The target is 6-carboxy-5,6,7,8-tetrahydropterin synthase, a bacterial enzyme.

Target sequence: MPRTATIDLFKESMKFSAGHFTIFSATERENLHGHNFTLRVRITGVVDDNGMLFDYRATKRRLIALCAAWNETLLLPERSPHLRLDTSDPAEVRARFGDELLRFLPRDVTLLPVVNVTLEELSRLIGERLAVDPEVGGDPTILAMVVEVASGPGQRIAWRWSRAGEGP

Starting design, a 78-residue minibinder: DESRVLSEFFDLAAEIADEIGDEEEYRQLWRAFFEVEDRFREAVRRGGNINVEVTIGPFEFVYTSDEGVRAEIRRRRR

This is the structural model for those sequences.
């Protein structure tokens, strides 16, 4: 088995404060609220003959940039069967849940291709993007990764991927 | 190819980000990048000629395949 090592990408800047609400059904959702989310990514790969892992500095920059993009916005799920989003008017984002209408300025909202804004979906979305990144999942020397999103000290969800198998 | 274009967008965005002191502009830049990335991946999946444009705040990301590969980020001064 080749020599392997794991880089743990966990920086103060890998965080985002964002609003959300979990949708439970066609008739039940949380009130809009927010969390200080944190991101931690561990990547395991082959150490080359020069004693080096892949160049993770670019990956770290990308993760910091992603956190900046989501920071100070309301995260809304584009793929929820219970939330109808309307962005046809460039001046506003409209979200309809049953008979409820929520309206936001576009600058305040980030739309995510997820079914629900949950730790499970956030960790999966970030992890799947890394899995198809040519510098990460597309690099054959990378064997596994764990993407962890937390909404506070008490709860966190880890999404796991390995090259020898399918991700979670 | 798809990965080359997205790497070009990221590298250009990163160079601009290094010069940004304003926190809101920094956030707008990266929001625009991740939106153009998503739209570009979807356009590649659909096939045909690709024309993608995203504008958020002073930042405009543009890609069109008709004139060869060209990735462009515009930043408004002042």
């Amino acid at each position: 088995m080749p020599r392997t090592a794991t880089i743990d990408l966990f920086k103060e800047s890998m965080k985002f404060s964002a609003g959300h609400f979990t949708i439970f059904s066609a008739t039940e959702r949380e009130n809009l609220h927010g969390h200080n989310f944190t991101l931690r990514v561990r990547i395991t790969g082959v150490v080359d003959d020069n004693g080096m892992l892949f160049d993770y500095r670019a990956t770290k920059r990308r993760l910091i940039a992603l956190c900046a993009a989501w920071n100070e916005t309301l995260l809304l799920p584009e793929r929820s069967p219970h939330l109808r989003l309307d962005t046809s008017d460039p001046a506003e984002v409209r979200a309809r849940f049953g008979d409820e209408l929520l309206r936001f300025l576009p600058r305040d909202v980030t739309l995510l291709p997820v079914v629900n804004v949950t730790l499970e979906e956030l960790s999966r979305l970030i992890g799947e993007r890394l899995a198809v990144d040519p510098e990460v999942g597309g690099d054959p020397t990378i064997l596994a990764m764990v993407v962890e999103v937390a909404s506070g000290p008490g709860q966190r969800i880890a999404w796991r991927w390995s090259r020898a198998g399918e991700g979670p | 190819d798809e990965s080359r274009v997205l790497s070009e967008f990221f590298d250009l965005a990163a160079e601009i980000a290094d010069e940004i002191g304003d926190e809101e502009e920094y956030r707008q830049l990266w929001r625009a990048f991740f939106e153009v990335e998503d739209r570009f991946r979807e356009a590649v999946r659909r096939g045909g000629n690709i024309n993608v444009e995203v504008t958020i705040g002073p930042f405009e990301f543009v890609y069109t395949s008709d004139e060869g590969v060209r990735a462009e980020i515009r930043r408004r001064r002042r």

The site centers on a target helix where A65, L66, A68 and A69 form a nonpolar patch, flanked by the charged R61, R62 and E72. Nearby lie the target's R129, P134 and the stretch from P106 to P113. The starting binder meets this surface mainly with its second helix, while S3 and F10 contribute from its first.

All structures here are modeled, and every binding outcome is a prediction drawn from them, not a measurement. Each variant is made from the current lead and compared with it, beginning with the starting design.

Problem: Is the F34L variant predicted to bind the target more tightly than the starting design?

Solution: No; predicted binding is far weaker. In the binder's second helix, F34 rests against target residues R62, A65, L66 and A69. With leucine, the model finds no reliable placement for the binder. Leucine is also nonpolar, but probably covers this patch less well than a broad, flat ring.

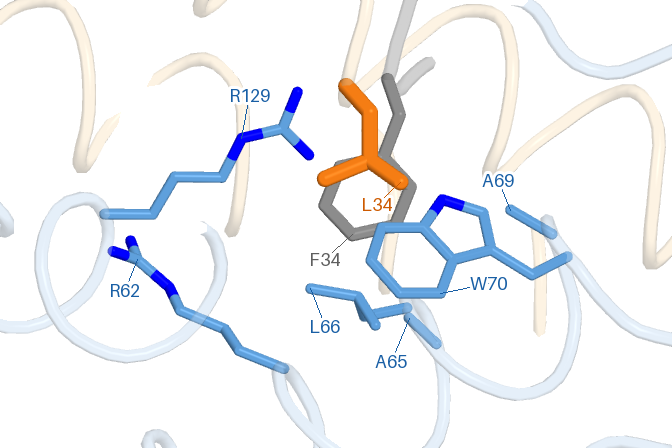
F34L beside target R62, A65, L66 and A69, with the old side chain gray, the new one orange and target residues blue. Only one of the repeated predictions is pictured each time, with dashes for its possible hydrogen bonds; the text follows the consensus of the predictions, so the two can differ.

Problem: After R31D, is the binder expected to bind more or less avidly?

Solution: Much less avidly, the prediction suggests. R31, on the binder's second helix, touches target A69, T73 and R107 and hydrogen bonds to the backbone of P106, R107 and V109. Aspartate is shorter and cannot donate those bonds, which may explain why the variant has no dependable pose.

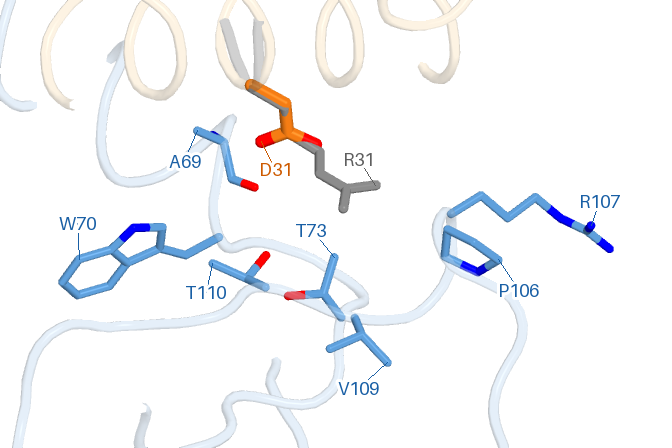
R31D, laid onto the earlier design's pose, near target P106, R107 and V109.

Problem: Should E37M be avoided?

Solution: Yes, predicted binding drops sharply. E37, also on the binder's second helix, forms a salt bridge with target R62. Methionine has similar reach but no charge, and the docking becomes uncertain, plausibly for want of that pairing. The starting design remains the current lead.

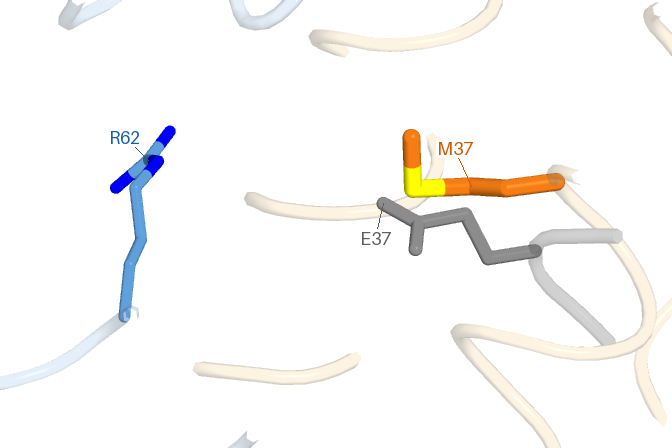
E37M next to target R62.

Problem: Briefly, what does R41Y do to binding?

Solution: It improves predicted binding. Binder R41, farther along the second helix, only grazes target V132, whereas tyrosine lies against both V132 and R129. Binder E37 also gains a salt bridge with R129. The ring probably helps by adding packing surface while removing a positive charge near a target arginine. This variant becomes the current lead.

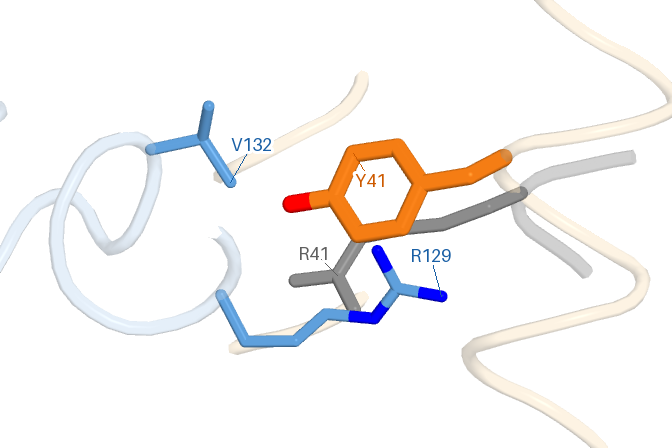
R41Y with target R129 and V132.

Problem: Does a variant combining Y26E, R31E and F34L bind more tightly in the model than the current lead?

Solution: No; modeled binding is far weaker, with no trustworthy pose. In the lead, binder Y26 touches target A68, R31 bonds to the target backbone, and F34 covers the nonpolar patch. F34L was already damaging alone, and R31E resembles R31D, so the result says little about Y26E.

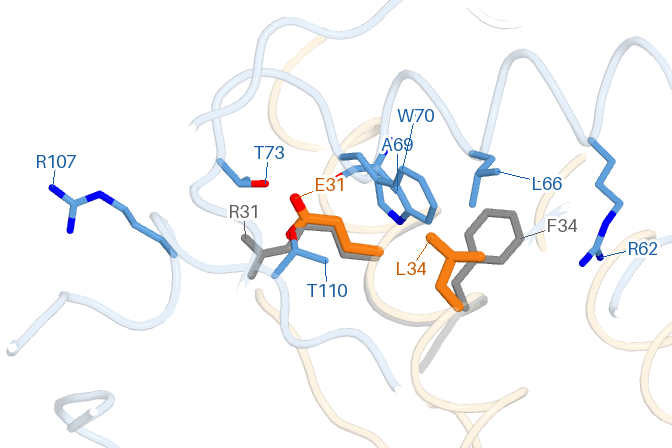
F34L and R31E, laid onto the earlier design's pose, near target L66, A69 and R107.

Problem: After F34Y, is modeled binding more or less avid?

Solution: Far less avid, by prediction. Tyrosine keeps the ring that meets target R62, A65, L66 and A69, yet the binder no longer settles convincingly. The added hydroxyl may crowd the patch or be buried without a hydrogen bond partner. Together with F34L, this suggests that both shape and nonpolar character matter.

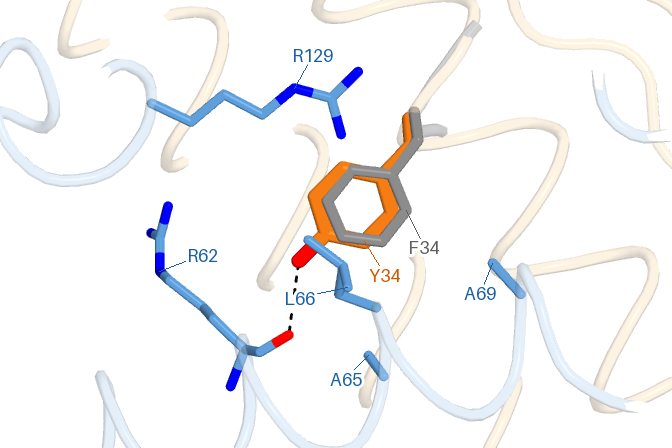
F34Y among target R62, A65, L66 and A69.

Problem: Should E37D be avoided?

Solution: Yes, computed binding falls steeply. In the current lead, binder E37 pairs with target R62 and R129; with aspartate, the binder's placement is unresolved. The charge is the same but the side chain is one carbon shorter, so reach appears to matter too.

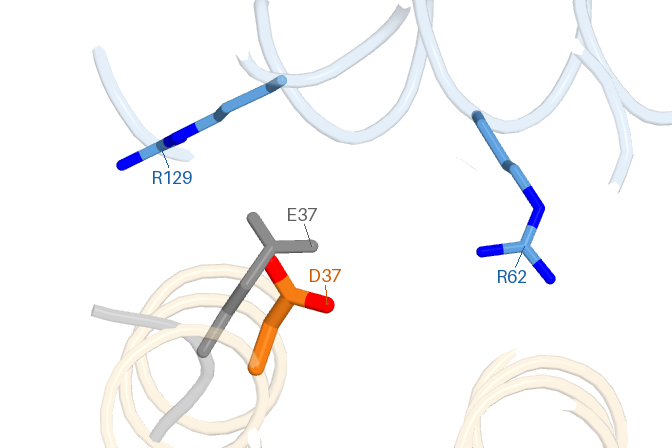
E37D with target R62 and R129.

Problem: In brief, how does F33N affect binding?

Solution: It greatly impairs predicted binding. F33, in the binder's second helix, only brushes target R62. Asparagine makes no lasting contact, and binder R27 stops touching target A68. These small changes do not explain so large a loss. Asparagine is a poor helix former and might unsettle the binding helix.

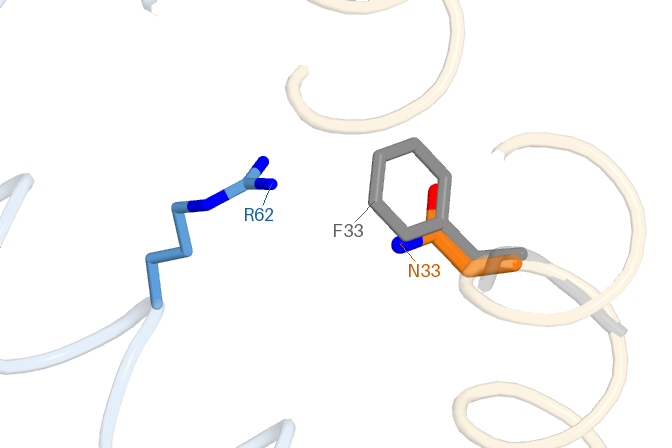
F33N near target R62.

Problem: Is the D38L variant expected to bind more tightly than the current lead?

Solution: No; it is predicted to bind far more weakly. From the binder's second helix, D38 sits against target P113 and forms a salt bridge with R129. The leucine variant cannot be placed reliably, perhaps because it offers that arginine no polar partner here.

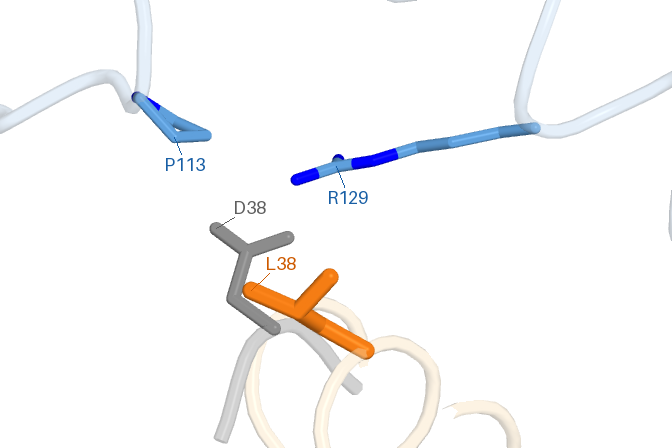
D38L beside target P113 and R129.

Problem: After R27E, is the binder predicted to bind more or less avidly?

Solution: Much less avidly, it seems from the model. R27, early in the binder's second helix, lies against target A68 and E72 and forms a salt bridge with the latter. Glutamate probably turns that attraction into repulsion, and no convincing complex emerges.

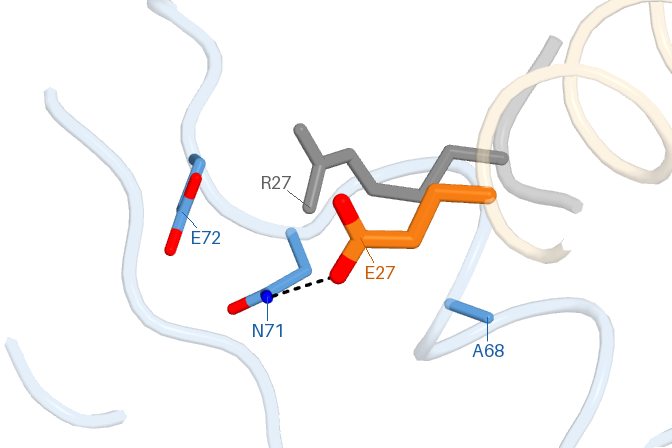
R27E with target A68, N71 and E72.

Problem: With Y41 now in the binder, should E37M be avoided?

Solution: Yes, predicted binding again drops a long way. Methionine gives up the salt bridges to target R62 and R129 and finds no stable contact of its own. Binder F34 trades contact with target R62 for R129, and binder R31 loses its packing against R107. Alongside E37D, this suggests the position needs both charge and length.

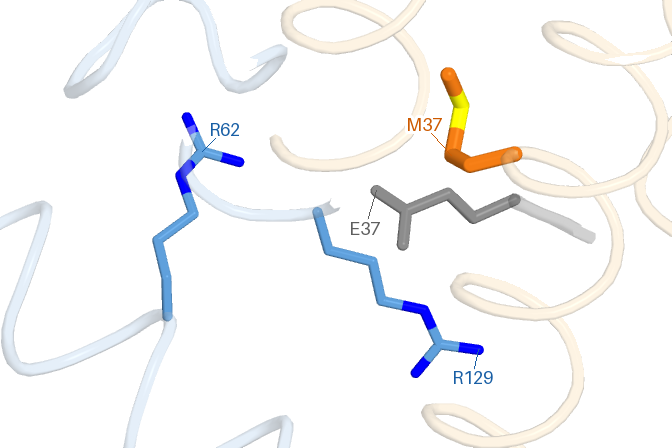
E37M beside target R62 and R129.

Problem: Briefly, what do F10L, R27L and F34Y together do to binding?

Solution: They severely impair predicted binding and leave the pose in doubt. In the lead, binder F10 reaches from the first helix to target R61 and R62, R27 pairs with target E72, and F34 covers the nonpolar patch. F34Y alone causes a large loss, so neither leucine can be judged separately.

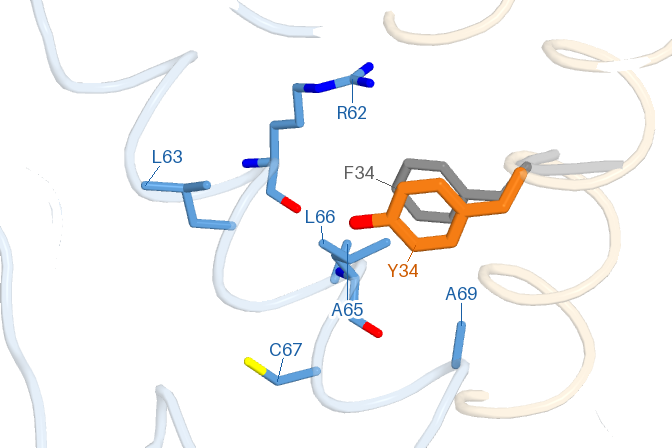
F34Y, laid onto the earlier design's pose, near target R62, A65, L66 and A69.

Problem: Is a variant with S3I, F34W and E37D predicted to bind more tightly than the current lead?

Solution: No; computed binding is far weaker, and the model settles on no clear arrangement. The replacements alter binder S3 next to target P134, enlarge the ring on the nonpolar patch, and shorten the acid that pairs with target R62 and R129. E37D could account for the loss by itself, leaving the other effects unknown.

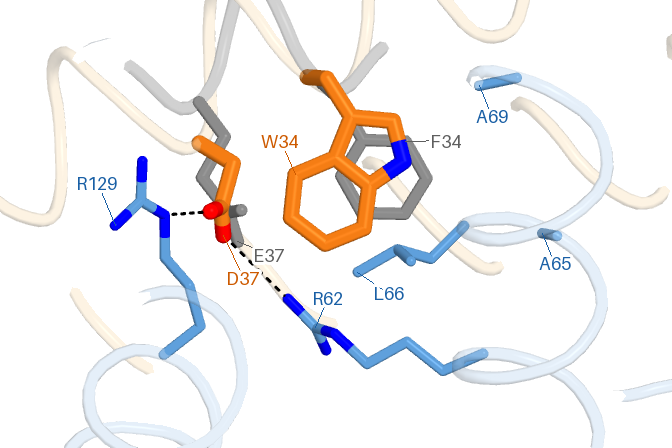
F34W and E37D with target R62, L66, A69 and R129.

Problem: After D38N, is binding expected to be more or less avid?

Solution: More avid, the model suggests. Asparagine keeps the contact with target P113 and exchanges the salt bridge to R129 for a hydrogen bond. Elsewhere, binder R27 loses its A68 contact and E72 salt bridge but bonds to the backbone of target N71. Given D38L, position 38 seems to need polarity more than charge. N38 joins Y41 in the current lead.

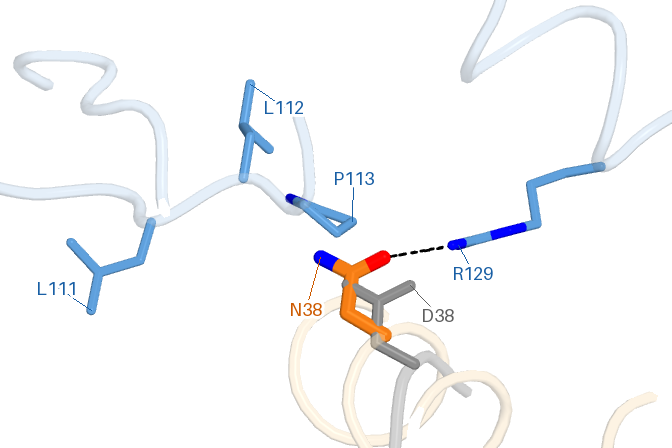
D38N among target L111, L112, P113 and R129.

Problem: Should the combination of S3P, F33Y and F61L be avoided?

Solution: No, it boosts predicted binding. Binder P3 touches target P134 as serine did, Y33 still only skims target R62, and position 61, in the binder's second strand, has no persistent target contact before or after. Binder S7 gains contact with P134, while F34 loses R62. Proline may adjust the start of the first helix, but no single replacement can be credited. All three pass into the current lead.

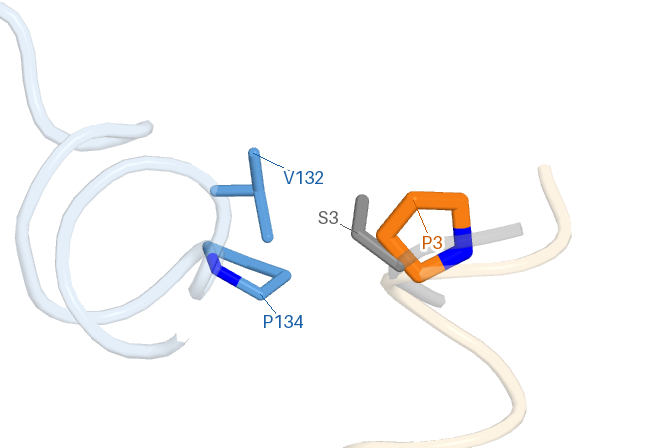
S3P near target V132 and P134.

Problem: In short, how does F34V affect binding?

Solution: It impairs predicted binding. Valine still touches target L66 and A69 but misses A65, probably because it is smaller. Binder S7 also loses target P134, and binder R27 swaps its N71 backbone bond for the E72 salt bridge. The current lead keeps F34.

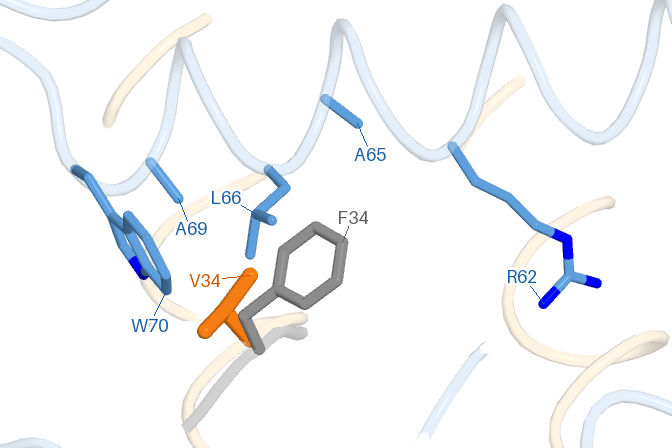
F34V with target A65, L66 and A69.

Problem: Is the R4K variant predicted to bind more tightly than the current lead?

Solution: No, predicted binding is essentially unchanged. At this position in the binder's first helix, arginine and lysine both make only glancing contact with target P134. A swap that preserves charge at the rim probably changes little, and the current lead retains R4.

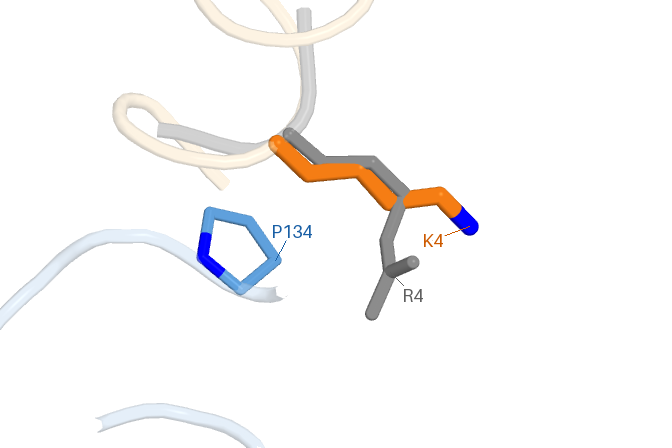
R4K next to target P134.

Problem: After Y26K, R31K and V36A, is modeled binding more or less avid?

Solution: Less avid, by prediction. Binder K26 loses tyrosine's contact with target A68. K31 still bonds to the backbone of target P106 and V109, but loses the R107 bond and the packing against A69 and R107. Binder position 36, in the same helix, has no consistent target contact either way. Binder E24 also ends up near the like-charged target E72, and E37 loses packing against target R129. The causes cannot be separated, and the current lead stands.

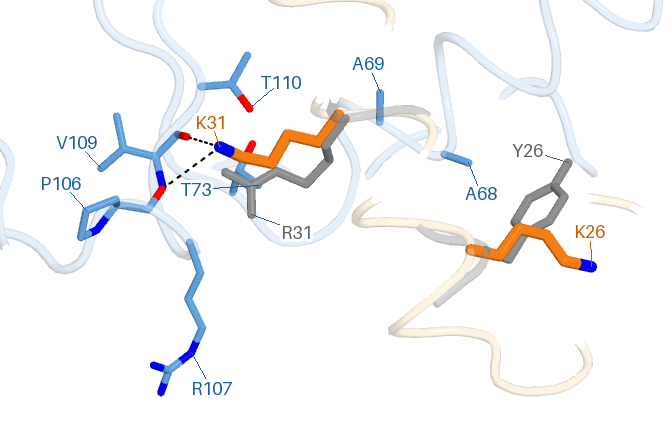
R31K and Y26K with target A68, A69, P106, R107 and V109.

The best design overall carries S3P, F33Y, D38N, R41Y and F61L. It is predicted to bind far better than the starting design, and its interface is modeled with confidence.

Final sequence: DEPRVLSEFFDLAAEIADEIGDEEEYRQLWRAYFEVENRFYEAVRRGGNINVEVTIGPFELVYTSDEGVRAEIRRRRR

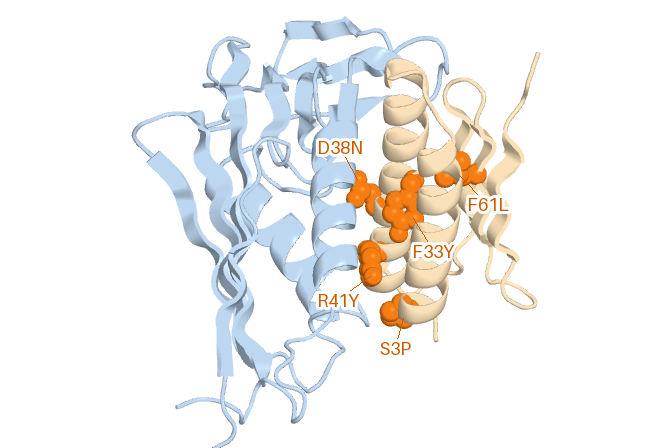
The whole final complex, with the target pale blue, the binder pale orange and side chains that differ from the start as orange spheres.

The predictions favor a binder helix that lays aromatic side chains over the target's nonpolar patch: Y26 on target A68, W30 on A65 and A69, and F34 on A65, L66 and A69. The evidence is strongest at position 34, where phenylalanine outperforms leucine, tyrosine and valine. Binder Y41 extends the packing to target R129 and V132. From the first helix, F10 and A14 meet target R61, while P3 and S7 meet P134, though none of these is tested alone.

Around that core, the predictions favor polar side chains of suitable reach. These are arginine at binder position 31 for the backbone of target P106, R107 and V109, glutamate at 37 for target R62 and R129, asparagine at 38 for R129, and arginine at 27 near target N71 and E72. They argue against acidic residues at binder positions 27 and 31, shortening or neutralizing E37, leucine at 38, and asparagine at 33, even though that last position scarcely meets the target.